# Mutating a minibinder against a putative transcriptional regulator

Target, a putative transcriptional regulator from Alphaproteobacteria: MGEMRTLGADLRSLRKSRGLTLEEVSGRLGKSVGWLSQVERDLSTPEPQDLDRLSEIFGVPLSLVAVSDAPEAEDGRIVRKSARRAIGERVPGLDESLLSPDLTDDFEVLHSTFLPGSNRSDRVDRATSEVGVILSGKLDLWLGEDKFTVGEGDSFRIRDETLRWANPYDVPAVAIWVISPPVY

Starting binder: GMTEEEAEERADELREKVANVSESERKEVRDELKDLLRYARANGMSRSLINELQELLFVLIRIFYAR

Structure prediction before any mutation:
Amino acid sequence: MGEMRTLGADLRSLRKSRGLTLEEVSGRLGKSVGWLSQVERDLSTPEPQDLDRLSEIFGVPLSLVAVSDAPEAEDGRIVRKSARRAIGERVPGLDESLLSPDLTDDFEVLHSTFLPGSNRSDRVDRATSEVGVILSGKLDLWLGEDKFTVGEGDSFRIRDETLRWANPYDVPAVAIWVISPPVY
Amino acid sequence: GMTEEEAEERADELREKVANVSESERKEVRDELKDLLRYARANGMSRSLINELQELLFVLIRIFYAR
Repeated sequence: MGEMRTLGADLRSLRKSRGLTLEEVSGRLGKSVGWLSQVERDLSTPEPQDLDRLSEIFGVPLSLVAVSDAPEAEDGRIVRKSARRAIGERVPGLDESLLSPDLTDDFEVLHSTFLPGSNRSDRVDRATSEVGVILSGKLDLWLGEDKFTVGEGDSFRIRDETLRWANPYDVPAVAIWVISPPVY
Repeated sequence: GMTEEEAEERADELREKVANVSESERKEVRDELKDLLRYARANGMSRSLINELQELLFVLIRIFYAR
């Protein structure tokens, strides 16, 4: 039997392997037993913070719990929007997801959202070549000592120089960012 | 070449390394994971092994990100 792996099935297996009841886990989450039962049957989708709490309850990293159920033919080739791997906020106000289907490629592709008022004032010095494009909003970039403001449709390149950035504007900036070799 | 059983044993070793990786070891563990993942894909190894290797690599990826 080729049982399909789903988030709900994985969560149920983890719960059972720890000897935990629906009541115990849902109680820790502040959720009903019924809600957790629906999540385990793929009838409800947990919020990101619910997944964080489940990761802590089960003692496994969130990445292991939230693994995409990508079809075999898509593995390494296609990342659906709903299955993007979240990097999170490494800098306050910068929310990022990894778009790269194959983590072993010589480049990485990110979807980055820079909230109003966010910045990275410390210099980032990486041995990478990077290209980005602004999909919406505006972003201030310092490439070495030179400052630029880039907006919707503008592309930019960073190679062998430090980067600083800021969004001092009142709307989010959204960018696609390609980095080679990957920072990871 | 490496068998699937040997690749699974290596993946278990790498899981332990990822759990305890120091800053100085991160690049080596990353490179080993990438190499094993490429090898497993090229040789049509099981979906569970490939998924495990991707998850371990992603754990390290989150550590490497700084902007």

All structures and changes in binding described here are computed predictions, not measurements.

## Arg41 to Tyr, Gln54 to Gly, Glu55 to Tyr, Phe58 to Leu

Problem: The starting binder is the first template. Its Arg41 forms salt bridges with target Asp75 and Asp102, Gln54 hydrogen-bonds to Asp75, Glu55 pairs with Arg85, and Phe58 rests against Arg85, Ile87 and Leu98. After these mutations, does it bind more or less avidly?

Solution: Less avidly, the prediction suggests, so the template stays. The mutant cannot be placed reliably on the target. Removing charge pairs and an aromatic ring together may be the cause.

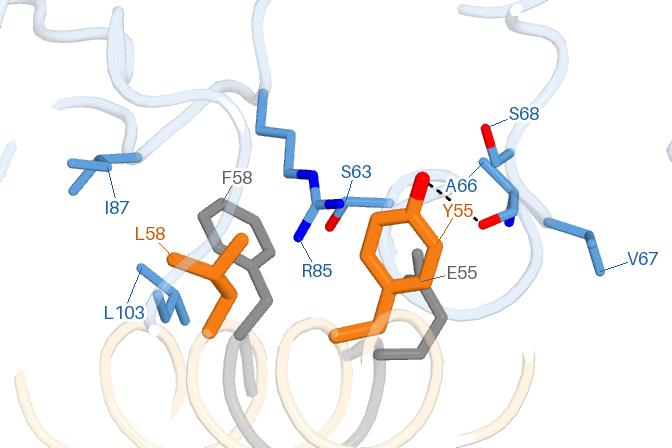
Glu55 to Tyr and Phe58 to Leu near target Val67, Arg85 and Ile87, with old side chains gray, new ones orange and target residues blue. Throughout, dashed lines are the polar contacts of just the one model drawn; a bond that most other predictions lack is treated as absent in the text.

## Lys34 to Ala, Asn51 to Arg, Gln54 to Arg, Glu55 to Trp

Problem: Binder Lys34 contacts target Thr104 and Tyr184, Asn51 grazes Arg5, and Gln54 and Glu55 engage Asp75 and Arg85. If we introduce these mutations, should we expect improvement?

Solution: No, expect a decline. The template is kept, and the mutant's position is uncertain. Its added arginines may be unwelcome near the target's own Arg5 and Arg85.

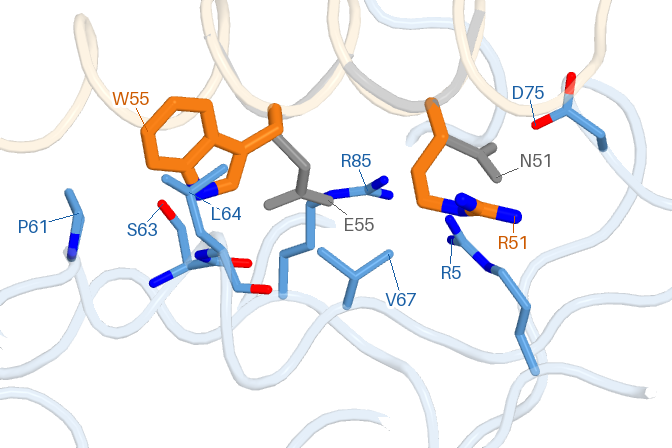
Glu55 to Trp and Asn51 to Arg, overlaid on the template's pose, near target Arg5, Leu64 and Arg85.

## Gln54 to Asp

Problem: Binder Gln54, on helix 3, hydrogen-bonds to target Asp75. Does the Asp54 mutant lose affinity?

Solution: No, it gains predicted affinity and becomes the template. Asp54 trades that hydrogen bond for a salt bridge with target Arg85. The charge pair apparently outweighs some packing lost by binder residues 55, 64 and 65.

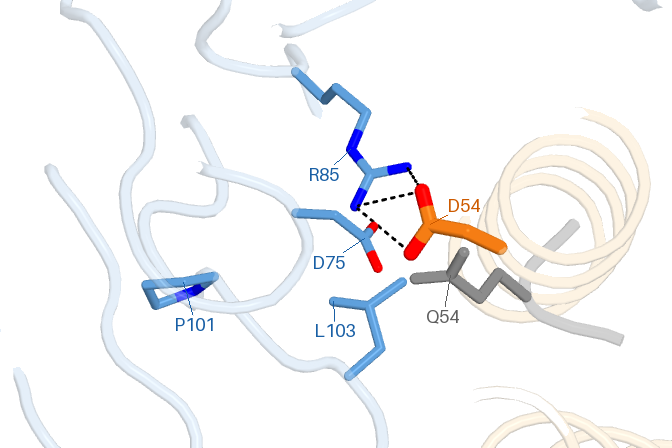
Gln54 to Asp with target Asp75 and Arg85.

## Leu37 to Tyr, Asp54 to Trp, Ile61 to Trp, Tyr65 to Gln

Problem: Binder Leu37 touches target Thr104, Asp54 pairs with Arg85, and Ile61 meets Leu103 and Tyr184. Tyr65 lies among Ile87, Arg90, Val183 and Tyr184, hydrogen-bonding to Glu108. Should this be considered a gain-of-binding mutant?

Solution: No, it loses a great deal of predicted binding and is dropped. No dependable arrangement emerges. The Arg85 salt bridge is impossible, and the bulky rings may crowd the interface.

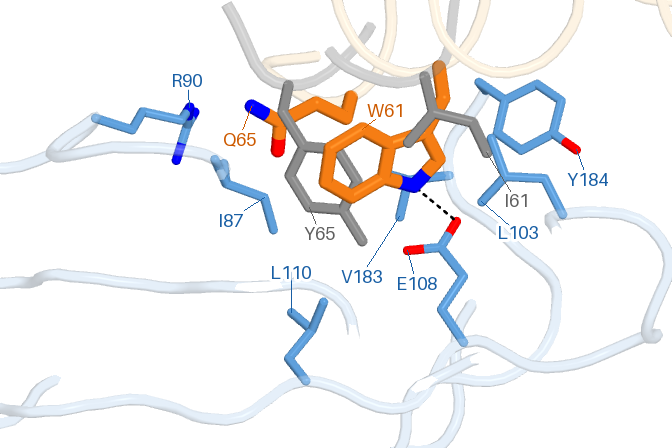
Tyr65 to Gln and Ile61 to Trp near target Ile87, Leu103, Glu108 and Tyr184.

## Arg38 to Phe, Ala66 to Gly

Problem: Binder Arg38 lies against target Thr104 and hydrogen-bonds to its backbone, while Ala66 has no lasting contact. Do these mutations strengthen the binder's hold?

Solution: No, modelled binding gets much weaker, and the template stands. With the mutant's placement unclear, contacts offer no explanation. A ring may fit poorly beside Thr104, or glycine may loosen the binder's tail.

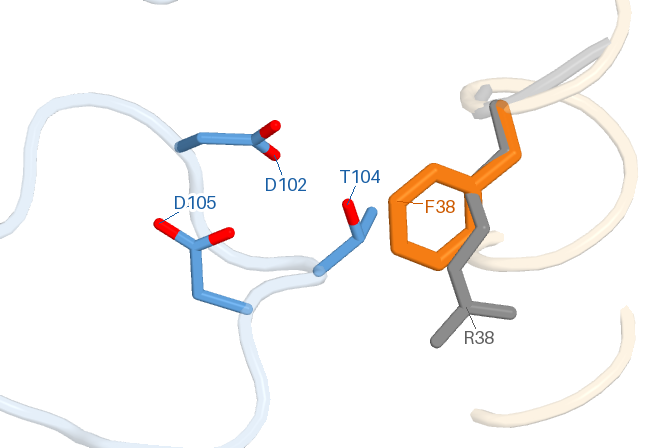
Arg38 to Phe, overlaid on the template's pose, near target Asp102, Thr104 and Asp105.

## Asp54 to Pro, Leu57 to Lys, Arg62 to Lys, Tyr65 to Leu

Problem: Binder Asp54 pairs with target Arg85, Leu57 touches Leu103, Arg62 brushes Ala86 and Ile87, and Tyr65 hydrogen-bonds to Glu108. Do these mutations favour binding or disfavour it?

Solution: They strongly disfavour it in the prediction and are discarded. No trustworthy complex results. Proline probably disrupts helix 3, and Lys57 puts a charge where a hydrophobic contact belongs.

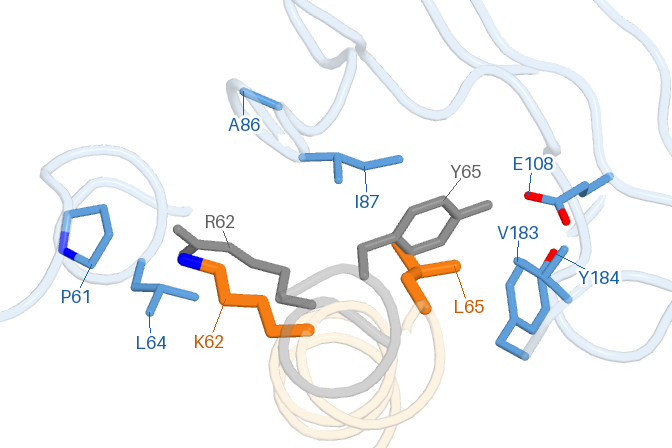
Tyr65 to Leu and Arg62 to Lys, overlaid on the template's pose, near target Ile87, Glu108 and Tyr184.

## Arg15 to Glu, Glu55 to Ala, Ile61 to Phe, Tyr65 to Arg

Problem: Binder Arg15 has no stable contact, and Glu55 now only skims target Leu64, Val67 and Arg85. Ile61 meets Leu103 and Tyr184, and Tyr65 hydrogen-bonds to Glu108. After these mutations, is binding more or less avid?

Solution: More avid, the modelling suggests, and this becomes the template. The binder shifts position. Glu15 hydrogen-bonds to target Ser63, Ala55 fits against Ala66, and Phe61 extends its reach to Ile87, Leu98 and Glu108. Arg65 forms salt bridges with Glu96 and Glu108, despite nearby Arg126. Fuller hydrophobic packing and matched charges plausibly both help, but their shares cannot be separated.

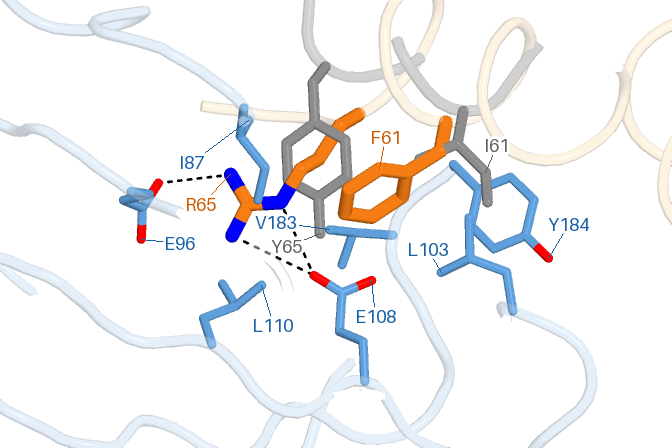
Tyr65 to Arg and Ile61 to Phe with target Ile87, Glu96, Leu103 and Glu108.

## Glu52 to Gln

Problem: Binder Glu52 makes no persistent contact with the target. If we introduce Gln, should we expect improvement?

Solution: No, expect no meaningful change, so the template stays. Gln52 touches target Ser63, and binder Glu15 and Ile63 add contacts, but these seem to be worth little.

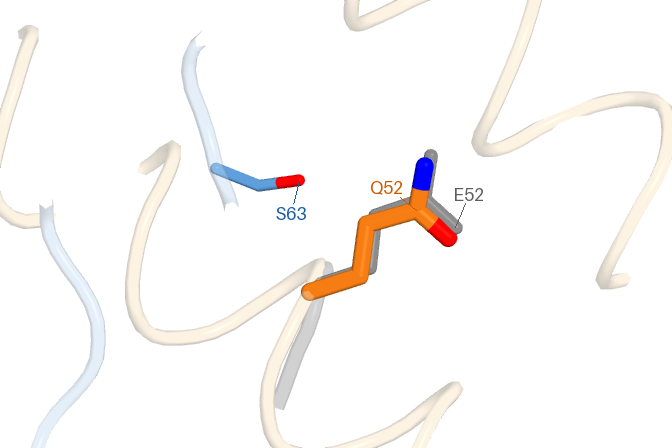
Glu52 to Gln beside target Ser63.

## Glu15 to Tyr, Asp54 to Glu, Leu56 to Val, Ala66 to Arg

Problem: Binder Glu15 and Leu56 contact target Ser63, Asp54 pairs with Arg85, and Ala66 forms a backbone hydrogen bond with Val183. Does this mutant lose affinity?

Solution: Yes, much predicted affinity is lost, and it is set aside. Tyr15 and Val56 let go of the target, while Arg66 adds a backbone bond to target Arg126. Glu54 misses Arg85 and sits near acidic Asp75 and Asp102, suggesting that length matters here as well as charge.

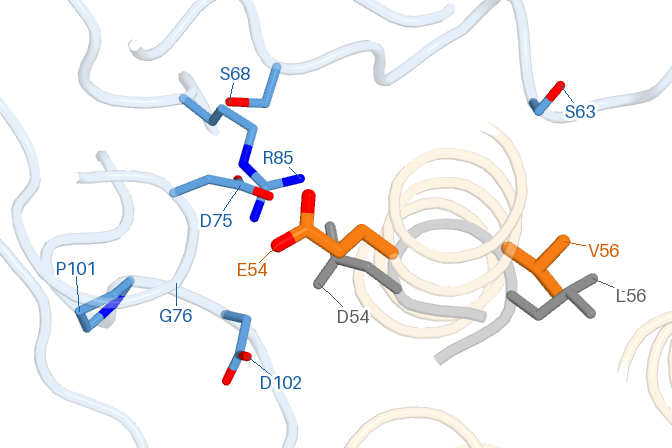
Asp54 to Glu and Leu56 to Val near target Ser63, Asp75, Arg85 and Asp102.

## Leu37 to Gln, Ala55 to Met

Problem: Binder Leu37 rests on target Asp102 and Thr104, and Ala55 sits against Ala66. Should this be considered a gain-of-binding mutant?

Solution: No, it loses predicted binding heavily and is not kept. Its position cannot be established. Methionine may be too large for the space beside target Ala66, and polar glutamine may replace leucine poorly.

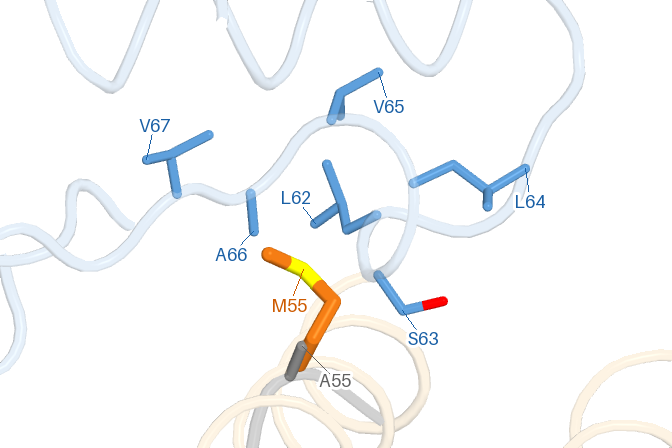
Ala55 to Met, overlaid on the template's pose, near target Ser63, Ala66 and Val67.

## Arg47 to Tyr, Phe61 to Leu, Arg65 to His, Arg67 to His

Problem: Binder Arg47 contacts target Ala70 and Glu72, Phe61 nestles among Ile87, Leu98, Leu103, Glu108 and Tyr184, Arg65 pairs with Glu96 and Glu108, and Arg67 touches Arg90 and Arg120. Do these mutations strengthen the hold?

Solution: No, computed binding gets weaker, and the template remains. The binder moves, with Tyr47 keeping the old contacts and His67 hydrogen-bonding to target Glu96. Leu61, however, no longer reaches Leu98 or Glu108, and His65 lacks the salt bridges. Those losses probably dominate.

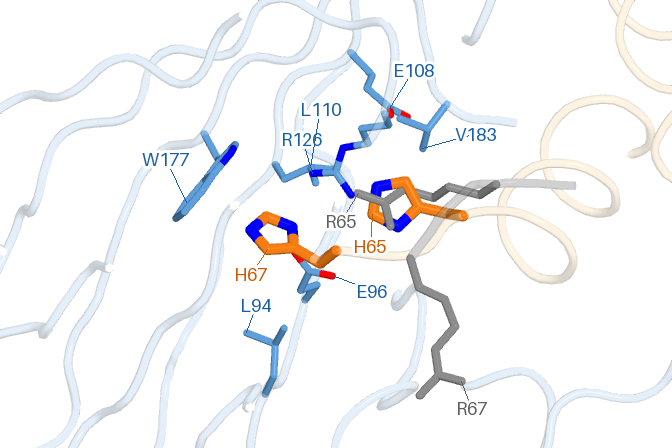
Arg65 to His and Arg67 to His near target Leu94, Glu96, Glu108 and Val183.

## Arg26 to His, Arg62 to Ile

Problem: Binder Arg26 lies against target Tyr184 and hydrogen-bonds to its backbone. Arg62 pairs with Asp52 and contacts Ile87. Do these mutations favour binding or disfavour it?

Solution: They favour it in the prediction, giving a new template. His26 still touches target Tyr184, Ile62 meets Leu7 and Ile87 and bonds to Arg90 through its backbone, and binder Leu60 reaches Tyr184. Nonpolar packing may more than repay the lost salt bridge, though neither mutation is tested alone.

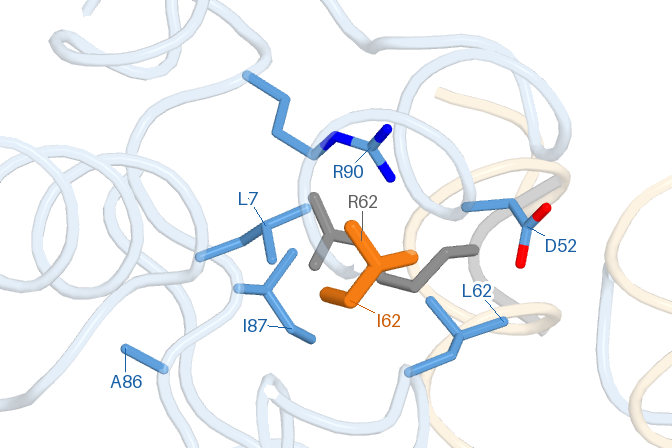
Arg62 to Ile with target Leu7, Asp52, Ile87 and Arg90.

## Arg38 to Ile

Problem: In this template, binder Arg38 only grazes target Thr104. After mutation to Ile, is binding more or less avid?

Solution: Apparently neither; modelled binding looks unchanged, and Arg38 stays. Ile38 rests on target Thr104, while binder Lys34 swaps a bond to the Asp105 backbone for a salt bridge with Asp106. Arginine thus seems dispensable here.

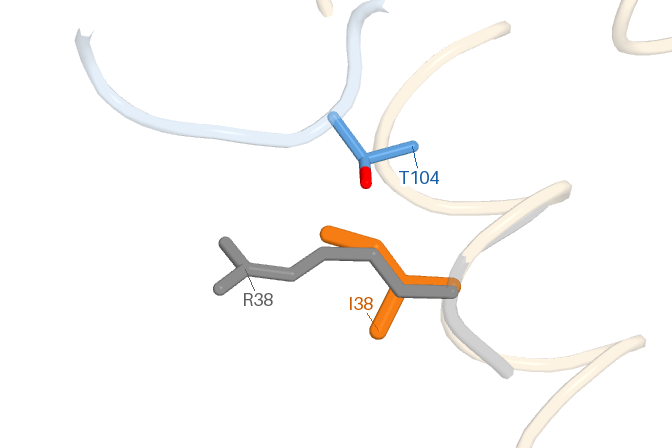
Arg38 to Ile beside target Thr104.

## Lys34 to His, Glu52 to Arg, Leu57 to Ser, Phe58 to Leu

Problem: Binder Lys34 contacts target Thr104 and Asp105, Glu52 touches Ser63, Leu57 meets Leu103 and Tyr184, and Phe58 covers Arg85, Leu98 and Leu103. If we introduce these mutations, should we expect improvement?

Solution: No, expect a steep decline; the template is retained. The binder shifts, and His34 hydrogen-bonds to target Leu103 and Tyr184. But Arg52 disengages, Ser57 scarcely reaches Leu103, and Leu58 trades Leu98 for Leu64. Thinning the hydrophobic face of helix 3 is a likely cause.

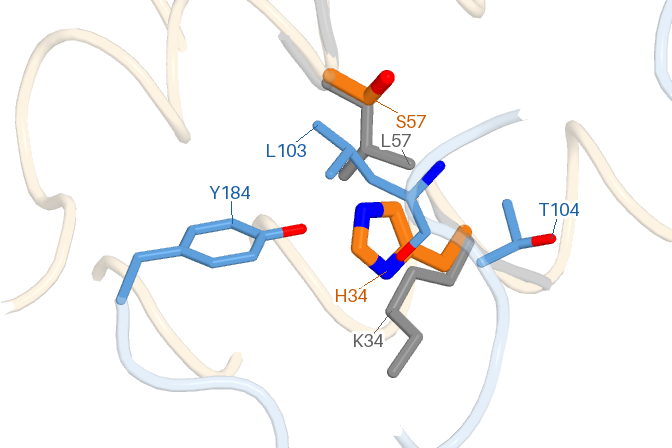
Lys34 to His and Leu57 to Ser, with the template overlaid on the mutant's pose, near target Leu103, Thr104 and Tyr184.

## Val21 to Ala, Asn51 to Gln, Glu52 to Gln, Val59 to Ile

Problem: Binder Val21 touches target Pro48 and Glu52 touches Ser63. Asn51 skims Asp75, and Val59 is only just in reach of Leu51 and Ala66. Does this mutant lose affinity?

Solution: No, it gains predicted affinity and takes over as template. Gln51 settles against target Val67 and Ile59 against Leu62 and Ala66, while Ala21 and Gln52 make only faint contact. Binder Val18 also meets Leu62. The longer side chains at 51 and 59 may close gaps, since Gln52 alone did little earlier.

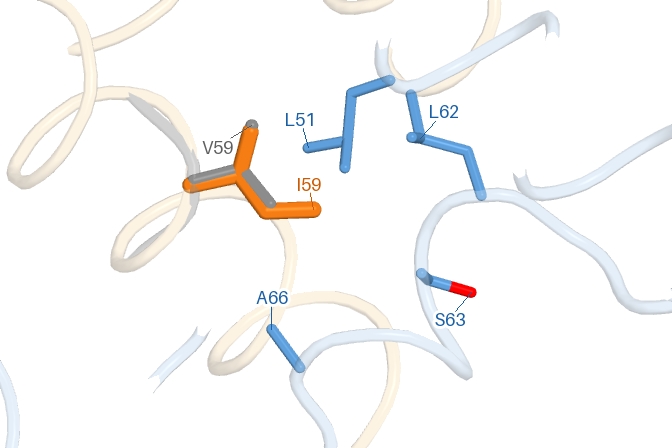
Val59 to Ile with target Leu51, Leu62 and Ala66.

## Phe64 to Ala, Arg65 to Gln

Problem: Binder Phe64 lies on target Pro48, and Arg65 pairs with Glu96 and Glu108. Should this be considered a gain-of-binding mutant?

Solution: No, it loses predicted binding and is dropped. Ala64 touches target Tyr184 instead, and Gln65 contacts Ile87, Arg90 and the Val183 backbone. These probably cannot replace the salt bridges and ring, especially as binder His26 and Leu60 leave Tyr184.

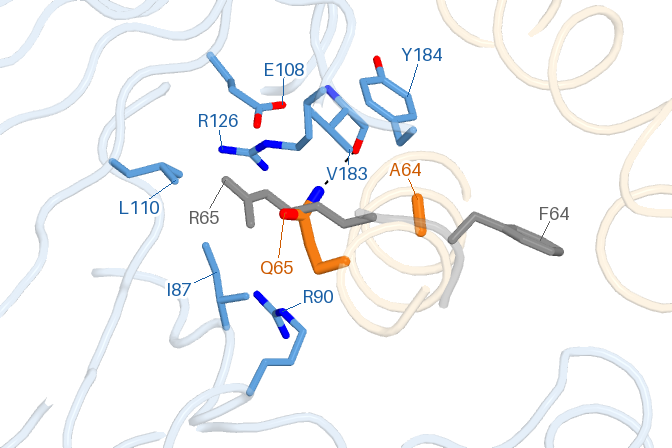
Arg65 to Gln and Phe64 to Ala near target Ile87, Arg90, Glu108 and Tyr184.

## Ala19 to Ser, Arg30 to His, Leu37 to Trp, Arg38 to His

Problem: Binder Ala19 touches target Asp52, Arg30 bonds to the Tyr184 backbone, Leu37 rests on Asp102 and Thr104, and Arg38 bonds to the Thr104 backbone. Do these mutations strengthen the hold?

Solution: No, modelled binding gets far weaker, so the template stays. Ser19 and His30 hydrogen-bond to target Asp52 and Tyr184, but Trp37 loses Asp102 and His38 hardly meets Thr104. Binder Arg41 releases Asp75, which Arg47 picks up. Bulky tryptophan may unsettle helix 2.

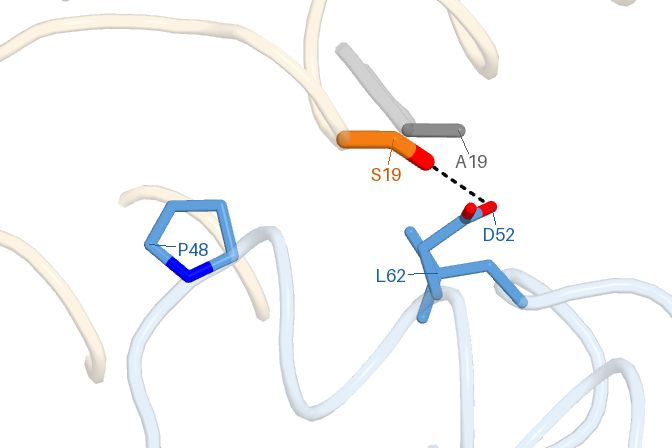
Ala19 to Ser near target Pro48, Asp52 and Leu62.

## Leu37 to Asn, Phe58 to Ile, Arg65 to Glu, Arg67 to Asp

Problem: Binder Leu37 contacts target Asp102 and Thr104, Phe58 covers Arg85, Leu98 and Leu103, Arg65 pairs with Glu96 and Glu108, and Arg67 touches Arg90 and Arg120. Do these mutations favour binding or disfavour it?

Solution: They sharply disfavour predicted binding and are discarded. No convincing placement is found. The acidic tail would probably repel target Glu96 and Glu108, compounding poorer packing at binder positions 37 and 58.

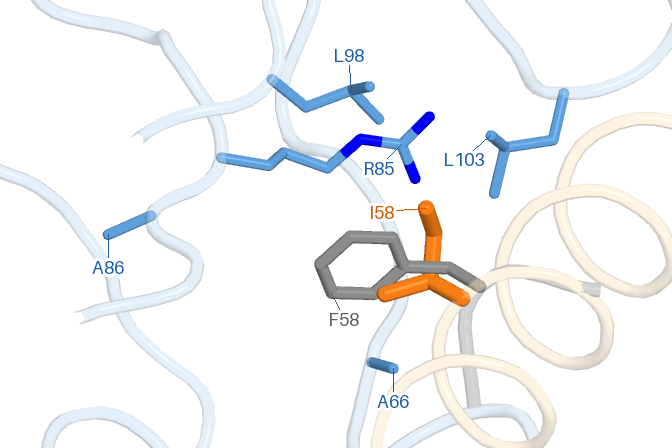
Phe58 to Ile, overlaid on the template's pose, near target Arg85, Leu98 and Leu103.

## What the target wants from a binder

The best design is the template produced by Val21 to Ala, Asn51 to Gln, Glu52 to Gln and Val59 to Ile. It is predicted to bind far better than the start, with a confidently modelled interface.

Final binder: GMTEEEAEERADELEEKVANASESEHKEVRDELKDLLRYARANGMSRSLIQQLDALLFILFIIFRAR

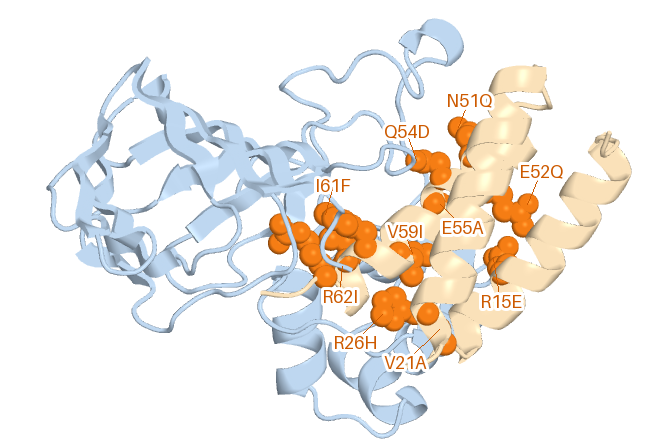
The final complex, with the target pale blue, the binder pale orange and side chains that differ from the start as orange spheres.

The predictions favour a hydrophobic helix 3. Binder Leu57, Phe58, Phe61 and Ile62 cover target Ile87, Leu98, Leu103 and Tyr184, while a small Ala55 and a branched Ile59 fit against the target helix carrying Leu62 and Ala66.

Around this core, they favour matched charges: a short acid at binder position 54 for target Arg85, Arg65 for Glu96 and Glu108, and Arg41 for Asp75 and Asp102. Binder Leu37 holds helix 2 against the target's Thr104 loop, and Glu15 hydrogen-bonds to Ser63. Binder positions 38 and 52 tolerate Ile and Gln, respectively.

Predicted binding falls in mutants that replace Leu37, Phe58 or Asp54, put a bulky residue at 55 or a polar one at 57, or remove the positive charge at 65. These are the changes to avoid, although each comes bundled with other mutations, and only Asp54 is shown to help by itself.